Editing a minibinder against the Rieske subunit of cytochrome b-c1

The target was the Rieske subunit of the mitochondrial cytochrome b-c1 complex.

Target sequence: MSASADVLAMSKTGIKLSDLPEGKNMAFKWRGQPLFVRHRTKKEIDQKAAVEVLQLRDSQHDLERVKKPEWFVLIGVCTHLGCVPIANAGDFGGYYCPCRGSHYDASGRIRKGSAPLNLEVPSYEFTSDDIVIVG

Starting binder sequence: GIRVEANWLAYINDGDDTEYSVQIILYDDDDPDAPPKVFILWVNDDGEVDAYDNNEDVDIEVEFEDDVFYIRFTDDDGTVYDVELDVDDQ

Predicted complex (target, then binder):
């Protein structure tokens, strides 16, 4: 029989999206770290699509960071010191890391403060309209 | 003193599992320039509790019983802070 450690190292997390209201986040434990899933509002989606990508510190279009505009999946670990960012906070309608004052937008892109990179987006896929598999 | 805020992220009931997740924010009211510490707590449908702690100077112990989180923070000088968060007070 194969070692169970190989199975755990390749494990994926299935996330059921029903019941997550617009404007809210879920937090899951994934590979020892917080995994956030956000149901984005239309306002958040429209604001991120309008952002001038070339003016970003870590240049990524929102379309590169989501597979469906209404669902944002991210690793809830600030790219500066590794603190957990606070959802629905900061000056850009997204996330705020209080450890050194980093502000991220609703696409998790660094907009102000010390963090050098956008919040990480993990590998994931939708297996139905209601289920996301992460990892 | 320490002020504790709880941001309940989601309550999930998918028929087989009930999960609670909450973001806990600790503010040091005696040092407002200090960055707050932020933790994520999880509980599964067996009542097992886990936490993500990115601050090496604070030990956290968590129990979940009867829809109440019982949380103990121990800082690096050994000072203990006990907090209770009742899920039903949402």
């Amino acid at each position: 029989m194969s070692a169970s450690a190989d199975v755990l190292a390749m494990s994926k997390t299935g996330i059921k999206l029903s019941d997550l209201p617009e404007g809210k986040n879920m937090a899951f434990k994934w590979r020892g770290q917080p995994l956030f899933v956000r149901h984005r509002t239309k306002k958040e989606i429209d604001q991120k699509a309008a952002v001038e990508v070339l003016q970003l510190r870590d240049s990524q279009h929102d379309l590169e960071r989501v597979k469906k505009p209404e669902w944002f999946v991210l690793i809830g670990v600030c790219t500066h010191l590794g603190c957990v960012p606070i959802a629905n906070a900061g000056d850009f309608g997204g996330y705020y890391c209080p450890c050194r004052g980093s502000h991220y937008d609703a696409s998790g892109r660094i907009r102000k403060g010390s963090a050098p990179l956008n919040l990480e987006v993990p590998s994931y896929e939708f297996t139905s309209d209601d289920i996301v598999i992460v990892g | 003193g320490i002020r504790v805020e709880a941001n309940w992220l989601a309550y999930i009931n998918d028929g087989d599992d009930t999960e609670y997740s909450v973001q806990i924010i600790l503010y040091d009211d005696d040092d407002p320039d200090a960055p707050p510490k932020v933790f994520i707590l999880w509980v599964n449908d067996d009542g097992e509790v886990d936490a993500y702690d990115n601050n090496e100077d604070v030990d956290i112990e968590v129990e979940f019983e009867d829809d109440v989180f019982y949380i103990r923070f121990t800082d690096d000088d050994g000072t203990v802070y006990d907090v209770e968060l009742d899920v039903d007070d949402q």

All structures and effects of edits were inferred from computed predictions, and none was measured.

Trial 1 combined Q23W and D50N, and the variant's predicted affinity came out far behind that of the starting design, which remained the baseline. Binder Gln23 had hydrogen-bonded to the backbone of target Pro85, and binder Asp50 had formed a salt bridge with target Lys29. The variant could not be placed reliably, but a bulky indole may have spoiled the first interaction and a neutral amide weakened the second.

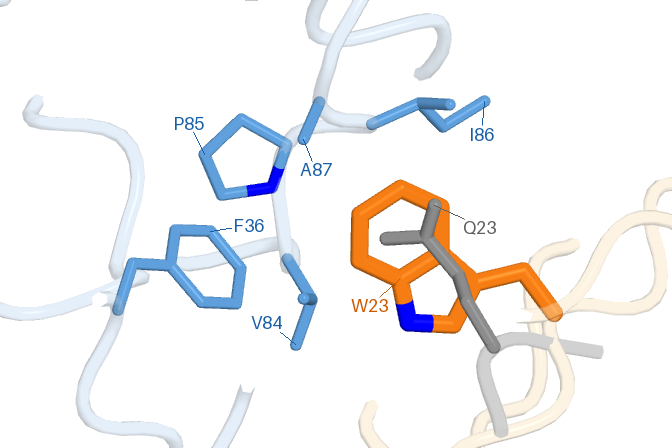
Q23W near target Pro85, Ile86 and Ala87, with the old side chain gray, the new one orange and target residues blue. Throughout, dashed lines are the polar contacts of just the one model drawn; the text counts only contacts that most of the models share.

In trial 2, introducing V38A and D50L decreased the predicted affinity and left the binding geometry uncertain. Binder Val38 had rested against target Val84, Ile86 and Pro98. Alanine would cover less of this nonpolar patch, and leucine could not pair with the charge of target Lys29, so either edit might have been responsible.

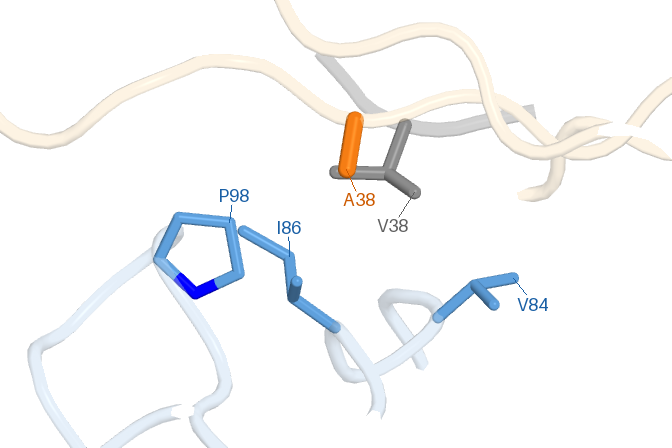
V38A beside target Val84, Ile86 and Pro98.

For the binder carrying A10M and Q23I in trial 3, modelled association was about on par with the baseline, which was kept. Binder residue 10 moved its contact from target Met26 to Leu20 and Pro21, while residue 23 traded its hydrogen bond for packing against target Val84. The new nonpolar contacts may have offset the losses, which included binder Ser21's hydrogen bond to target Ala27.

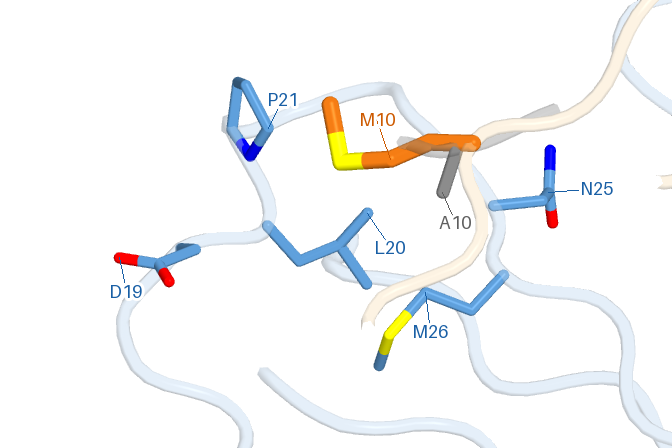
A10M with target Leu20, Pro21 and Met26.

With Y52F and N54D engineered into the binder in trial 4, the target was predicted to find it an essentially unchanged partner, and neither edit was retained. Both positions lost hydrogen bonds to the backbone of target Gly82, although binder Asp54 found the backbone of target Val84. Binder Phe52 still lay against target Gln33, Pro34 and Val84, suggesting that the ring could serve without its hydroxyl.

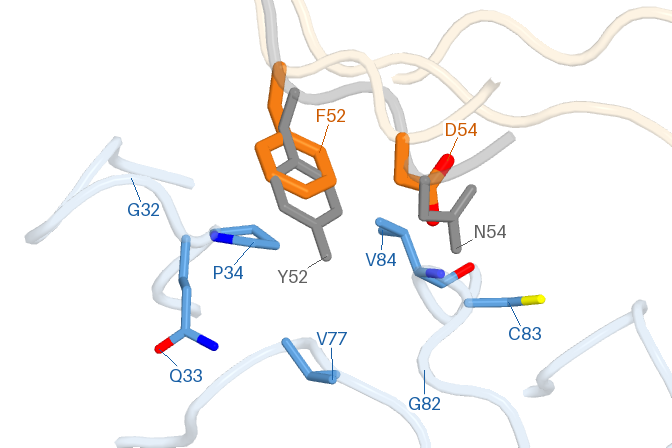
Y52F and N54D with target Gln33, Pro34, Gly82 and Val84.

Per the model, N13E and N54D in trial 5 enhanced recognition of the target, and both entered the baseline. The new side chains made only glancing contacts, Glu13 with target Asp19 and Asp54 with target Gly82 and Cys83. However, the binder shifted, giving up some contacts while its Asn7 hydrogen-bonded to the backbone of target Ala87 and its Ala10 paired backbones with target Asn25. Both bonds had also appeared in trial 4, so they did not fully explain the gain.

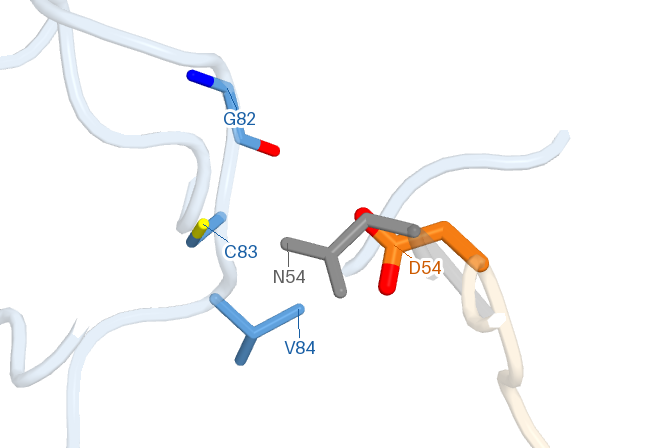
N54D near target Gly82, Cys83 and Val84.

The binder bearing S21P and A51E in trial 6 was predicted to stick far worse than the baseline, and no dependable complex emerged. Binder Ser21 had contacted target Met26 and Ala27, hydrogen-bonding to the latter's backbone, which proline's side chain cannot do. Binder Ala51 had only grazed target Lys29, and a larger, charged residue may have fitted poorly there. The two effects could not be separated.

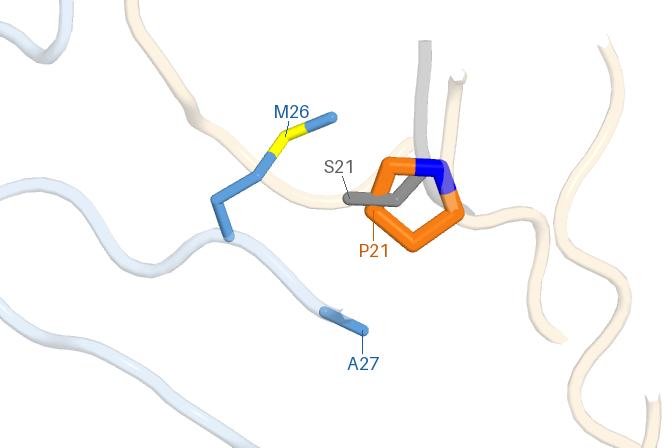
S21P near target Met26 and Ala27, with the variant laid onto the baseline's pose.

Trial 7 paired S21T with Y52A, and predicted affinity fell far behind the baseline, with no trustworthy placement on the target. Threonine preserved a hydroxyl but added a branch. Alanine removed the ring that had covered target Gly32, Gln33, Pro34 and Val84, a plausible cause of the drop, though not an isolated one.

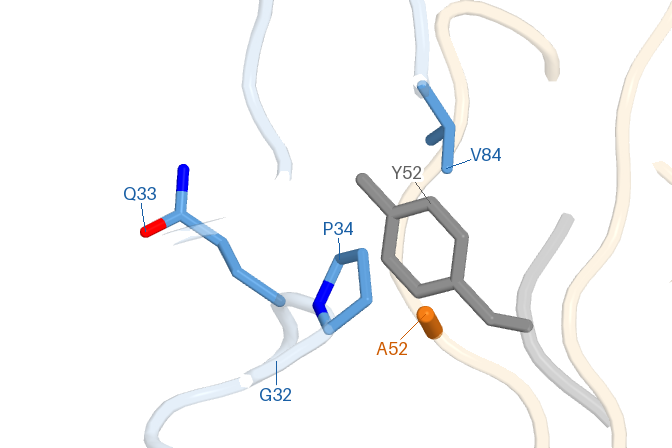
Y52A with target Gly32, Gln33, Pro34 and Val84.

Introducing D14Y and S21Q in trial 8 lowered the computed affinity. Binder Asp14 had formed a salt bridge with target Lys16, whereas tyrosine found no lasting partner. Binder Gln21 kept the hydrogen bond to target Ala27 but lost serine's packing, and the backbone bond between binder Ala10 and target Asn25 disappeared. The missing charge or the longer side chain may have loosened this edge of the interface.

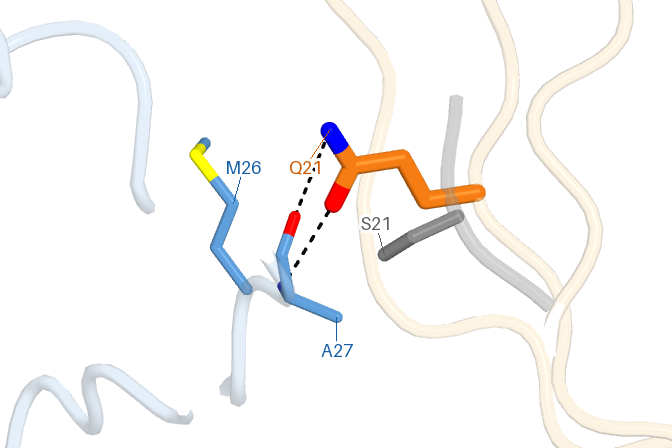
S21Q beside target Met26 and Ala27.

For the binder carrying S21Y and I40W in trial 9, predicted association was strongly disfavored relative to the baseline. Binder Ile40 had nestled among target Ala27, Pro34, Phe36 and Val84. No reliable arrangement was found, perhaps because large rings crowded a region that smaller side chains had already filled.

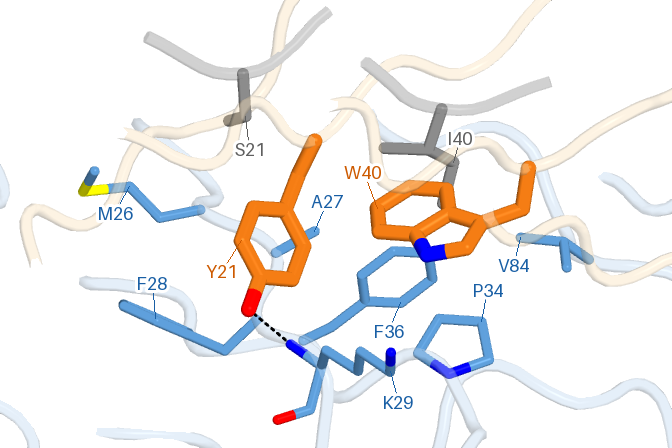
I40W and S21Y with target Met26, Ala27, Pro34, Phe36 and Val84.

With A10L and D50G in trial 10, the binder was expected to be a looser partner. Its Leu10 kept the backbone bond to target Asn25 and added contacts with target Leu20 and Pro21, but its Gly50 lost the salt bridge to target Lys29. That loss, or glycine's flexibility within a strand, probably outweighed the extra packing.

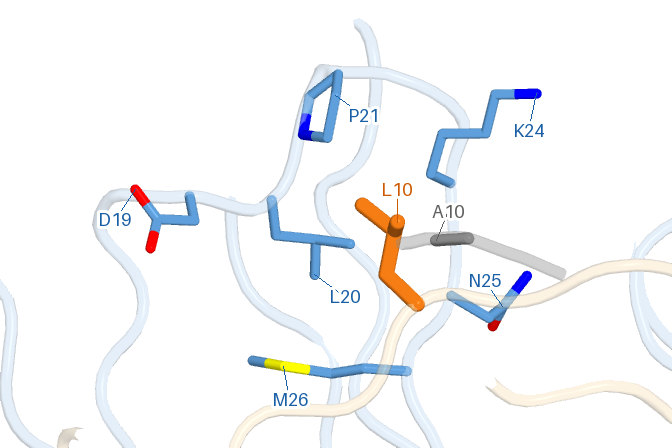
A10L with target Leu20, Pro21 and Asn25.

According to the model, S21F and A51S in trial 11 severely impaired recognition, leaving the binder's position unresolved. Phenylalanine removed the hydroxyl that had bonded to target Ala27 and may have been too large for the site, although a contribution from binder Ser51 could not be excluded.

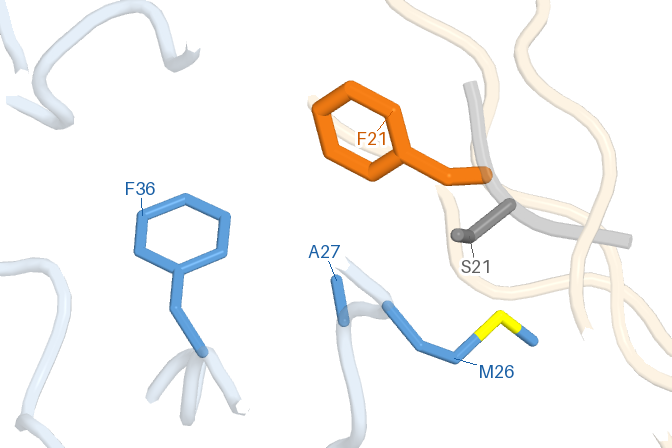
S21F near target Met26, Ala27 and Phe36, with the variant laid onto the baseline's pose.

The binder bearing Y11P and S21P in trial 12 was predicted to stick better than the baseline, and both edits were carried forward. Binder Pro11 only brushed target Met26, and binder Pro21 gave up the hydrogen bond to target Ala27, so the contacts did not explain the gain. Proline may have stiffened the loop at position 11. S21P had also been present in trial 6, which suggested that its companion edit mattered in one or both trials.

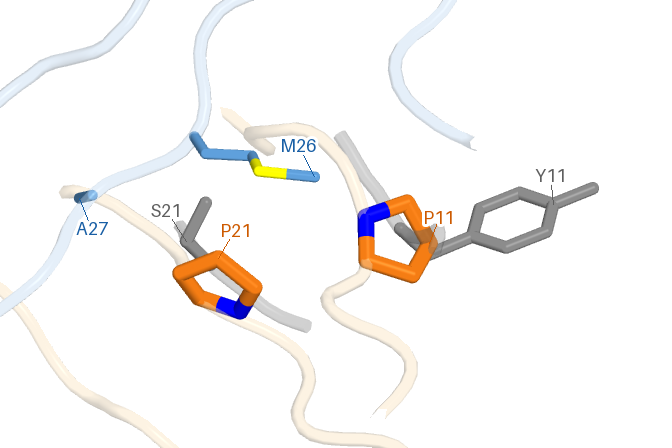
S21P and Y11P with target Met26 and Ala27.

Trial 13 combined I24L and V49T, and predicted affinity came out about even, so the baseline stood. Neither strand position made steady contact with the target before or after, consistent with tolerance of these similarly sized replacements.

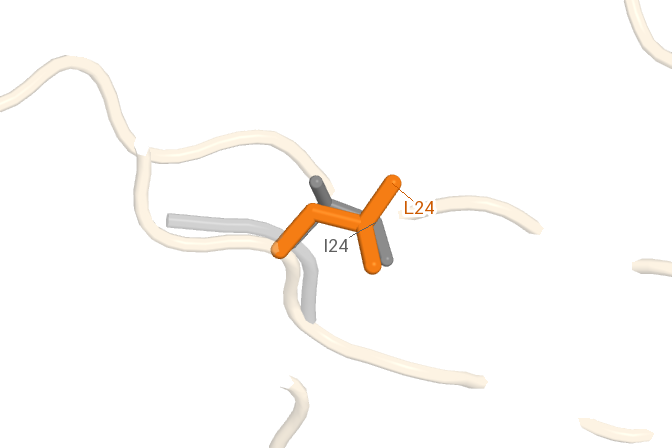
I24L, with no target residue close enough to be drawn.

In trial 14, introducing I24L and D75F increased the predicted affinity, and both joined the baseline. Neither position engaged the target, so contacts offered no explanation. Comparison with trial 13 pointed tentatively to D75F, perhaps acting through the binder's own fold, since phenylalanine generally suits a strand better than aspartate does.

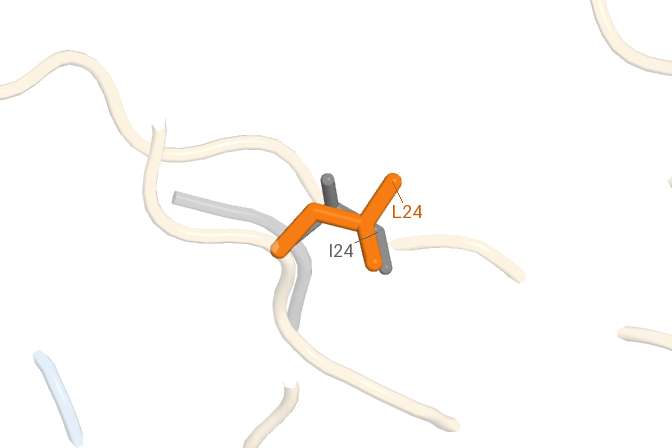
I24L in the binder, with no target residue within drawing range.

For the binder carrying I12L and Q23D in trial 15, modelled association was heavily disfavored. Binder Leu12 preserved the packing against target Met26 and Phe28. Binder Asp23 still touched target Ile86 but lost glutamine's hydrogen bonds to the backbone of target Pro85 and Ala87. Since isoleucine had been tolerated here in trial 3, the cost may have come from putting a negative charge beside backbone carbonyls and nonpolar side chains.

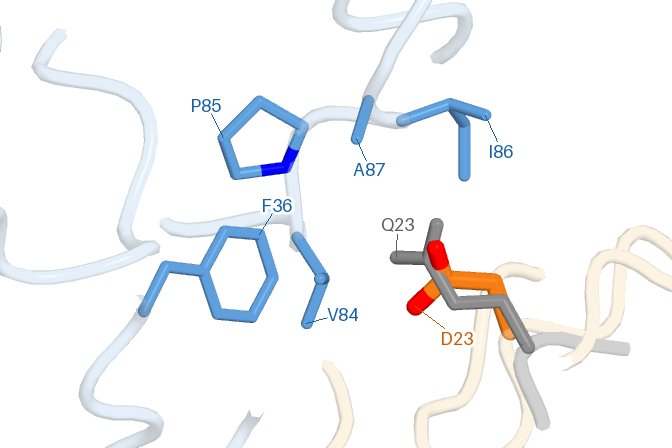
Q23D with target Pro85, Ile86 and Ala87.

With L9V and A10E engineered into the binder in trial 16, the target was predicted to find it a far looser partner, and the edits were discarded. Binder Leu9 had leaned on target Asn25, with which binder Ala10 shared a backbone hydrogen bond. A shorter, branched residue or an added charge may have disturbed this loop, but the modelled complex was too uncertain to tell.

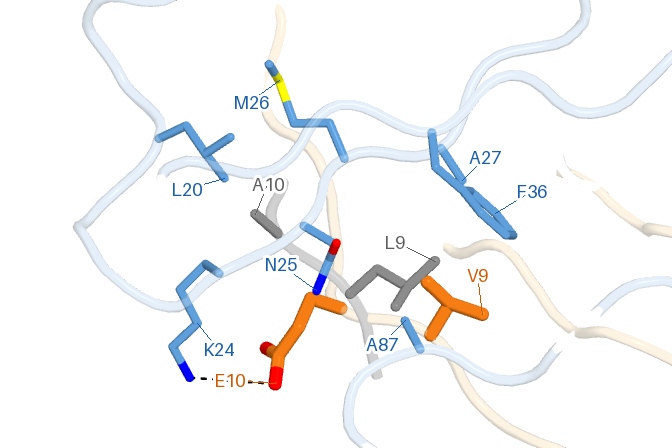
A10E and L9V near target Leu20, Lys24, Asn25 and Met26.

The best design was that of trial 14, which carried Y11P, N13E, S21P, I24L, N54D and D75F. It had a confidently modelled interface and was predicted to bind far better than the starting design.

Final binder sequence: GIRVEANWLAPIEDGDDTEYPVQLILYDDDDPDAPPKVFILWVNDDGEVDAYDDNEDVDIEVEFEDDVFYIRFTFDDGTVYDVELDVDDQ

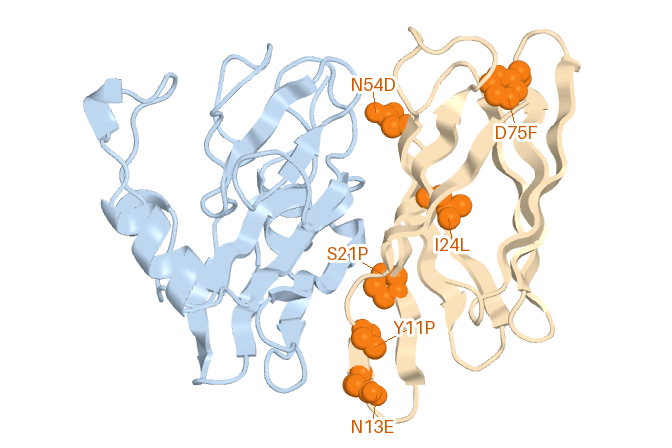
The whole final complex, with the target pale blue, the binder pale orange and side chains that differ from the start as orange spheres.

The predictions favored a nonpolar center of moderately sized side chains, with binder Ile25, Val38 and Ile40 covering target Pro34, Phe36, Val84, Ile86 and Pro98. Around it, binder Ile12 and Trp42 met target Phe28, and an aromatic ring at binder position 52 lay on target Pro34 and Val84. The favored polar contacts joined binder Asp50 to target Lys29, and binder Asn7, Gln23 and the Ala10 backbone to the target's main chain. The gains came with edits that touched the target lightly or not at all.

Because edits came in pairs, the warnings were tentative. The predictions disfavored variants that removed the charge at binder position 14 or 50, cut 38 or 52 down to alanine, placed large side chains at 21 or 40, put tryptophan or aspartate at 23, or combined Val9 with Glu10.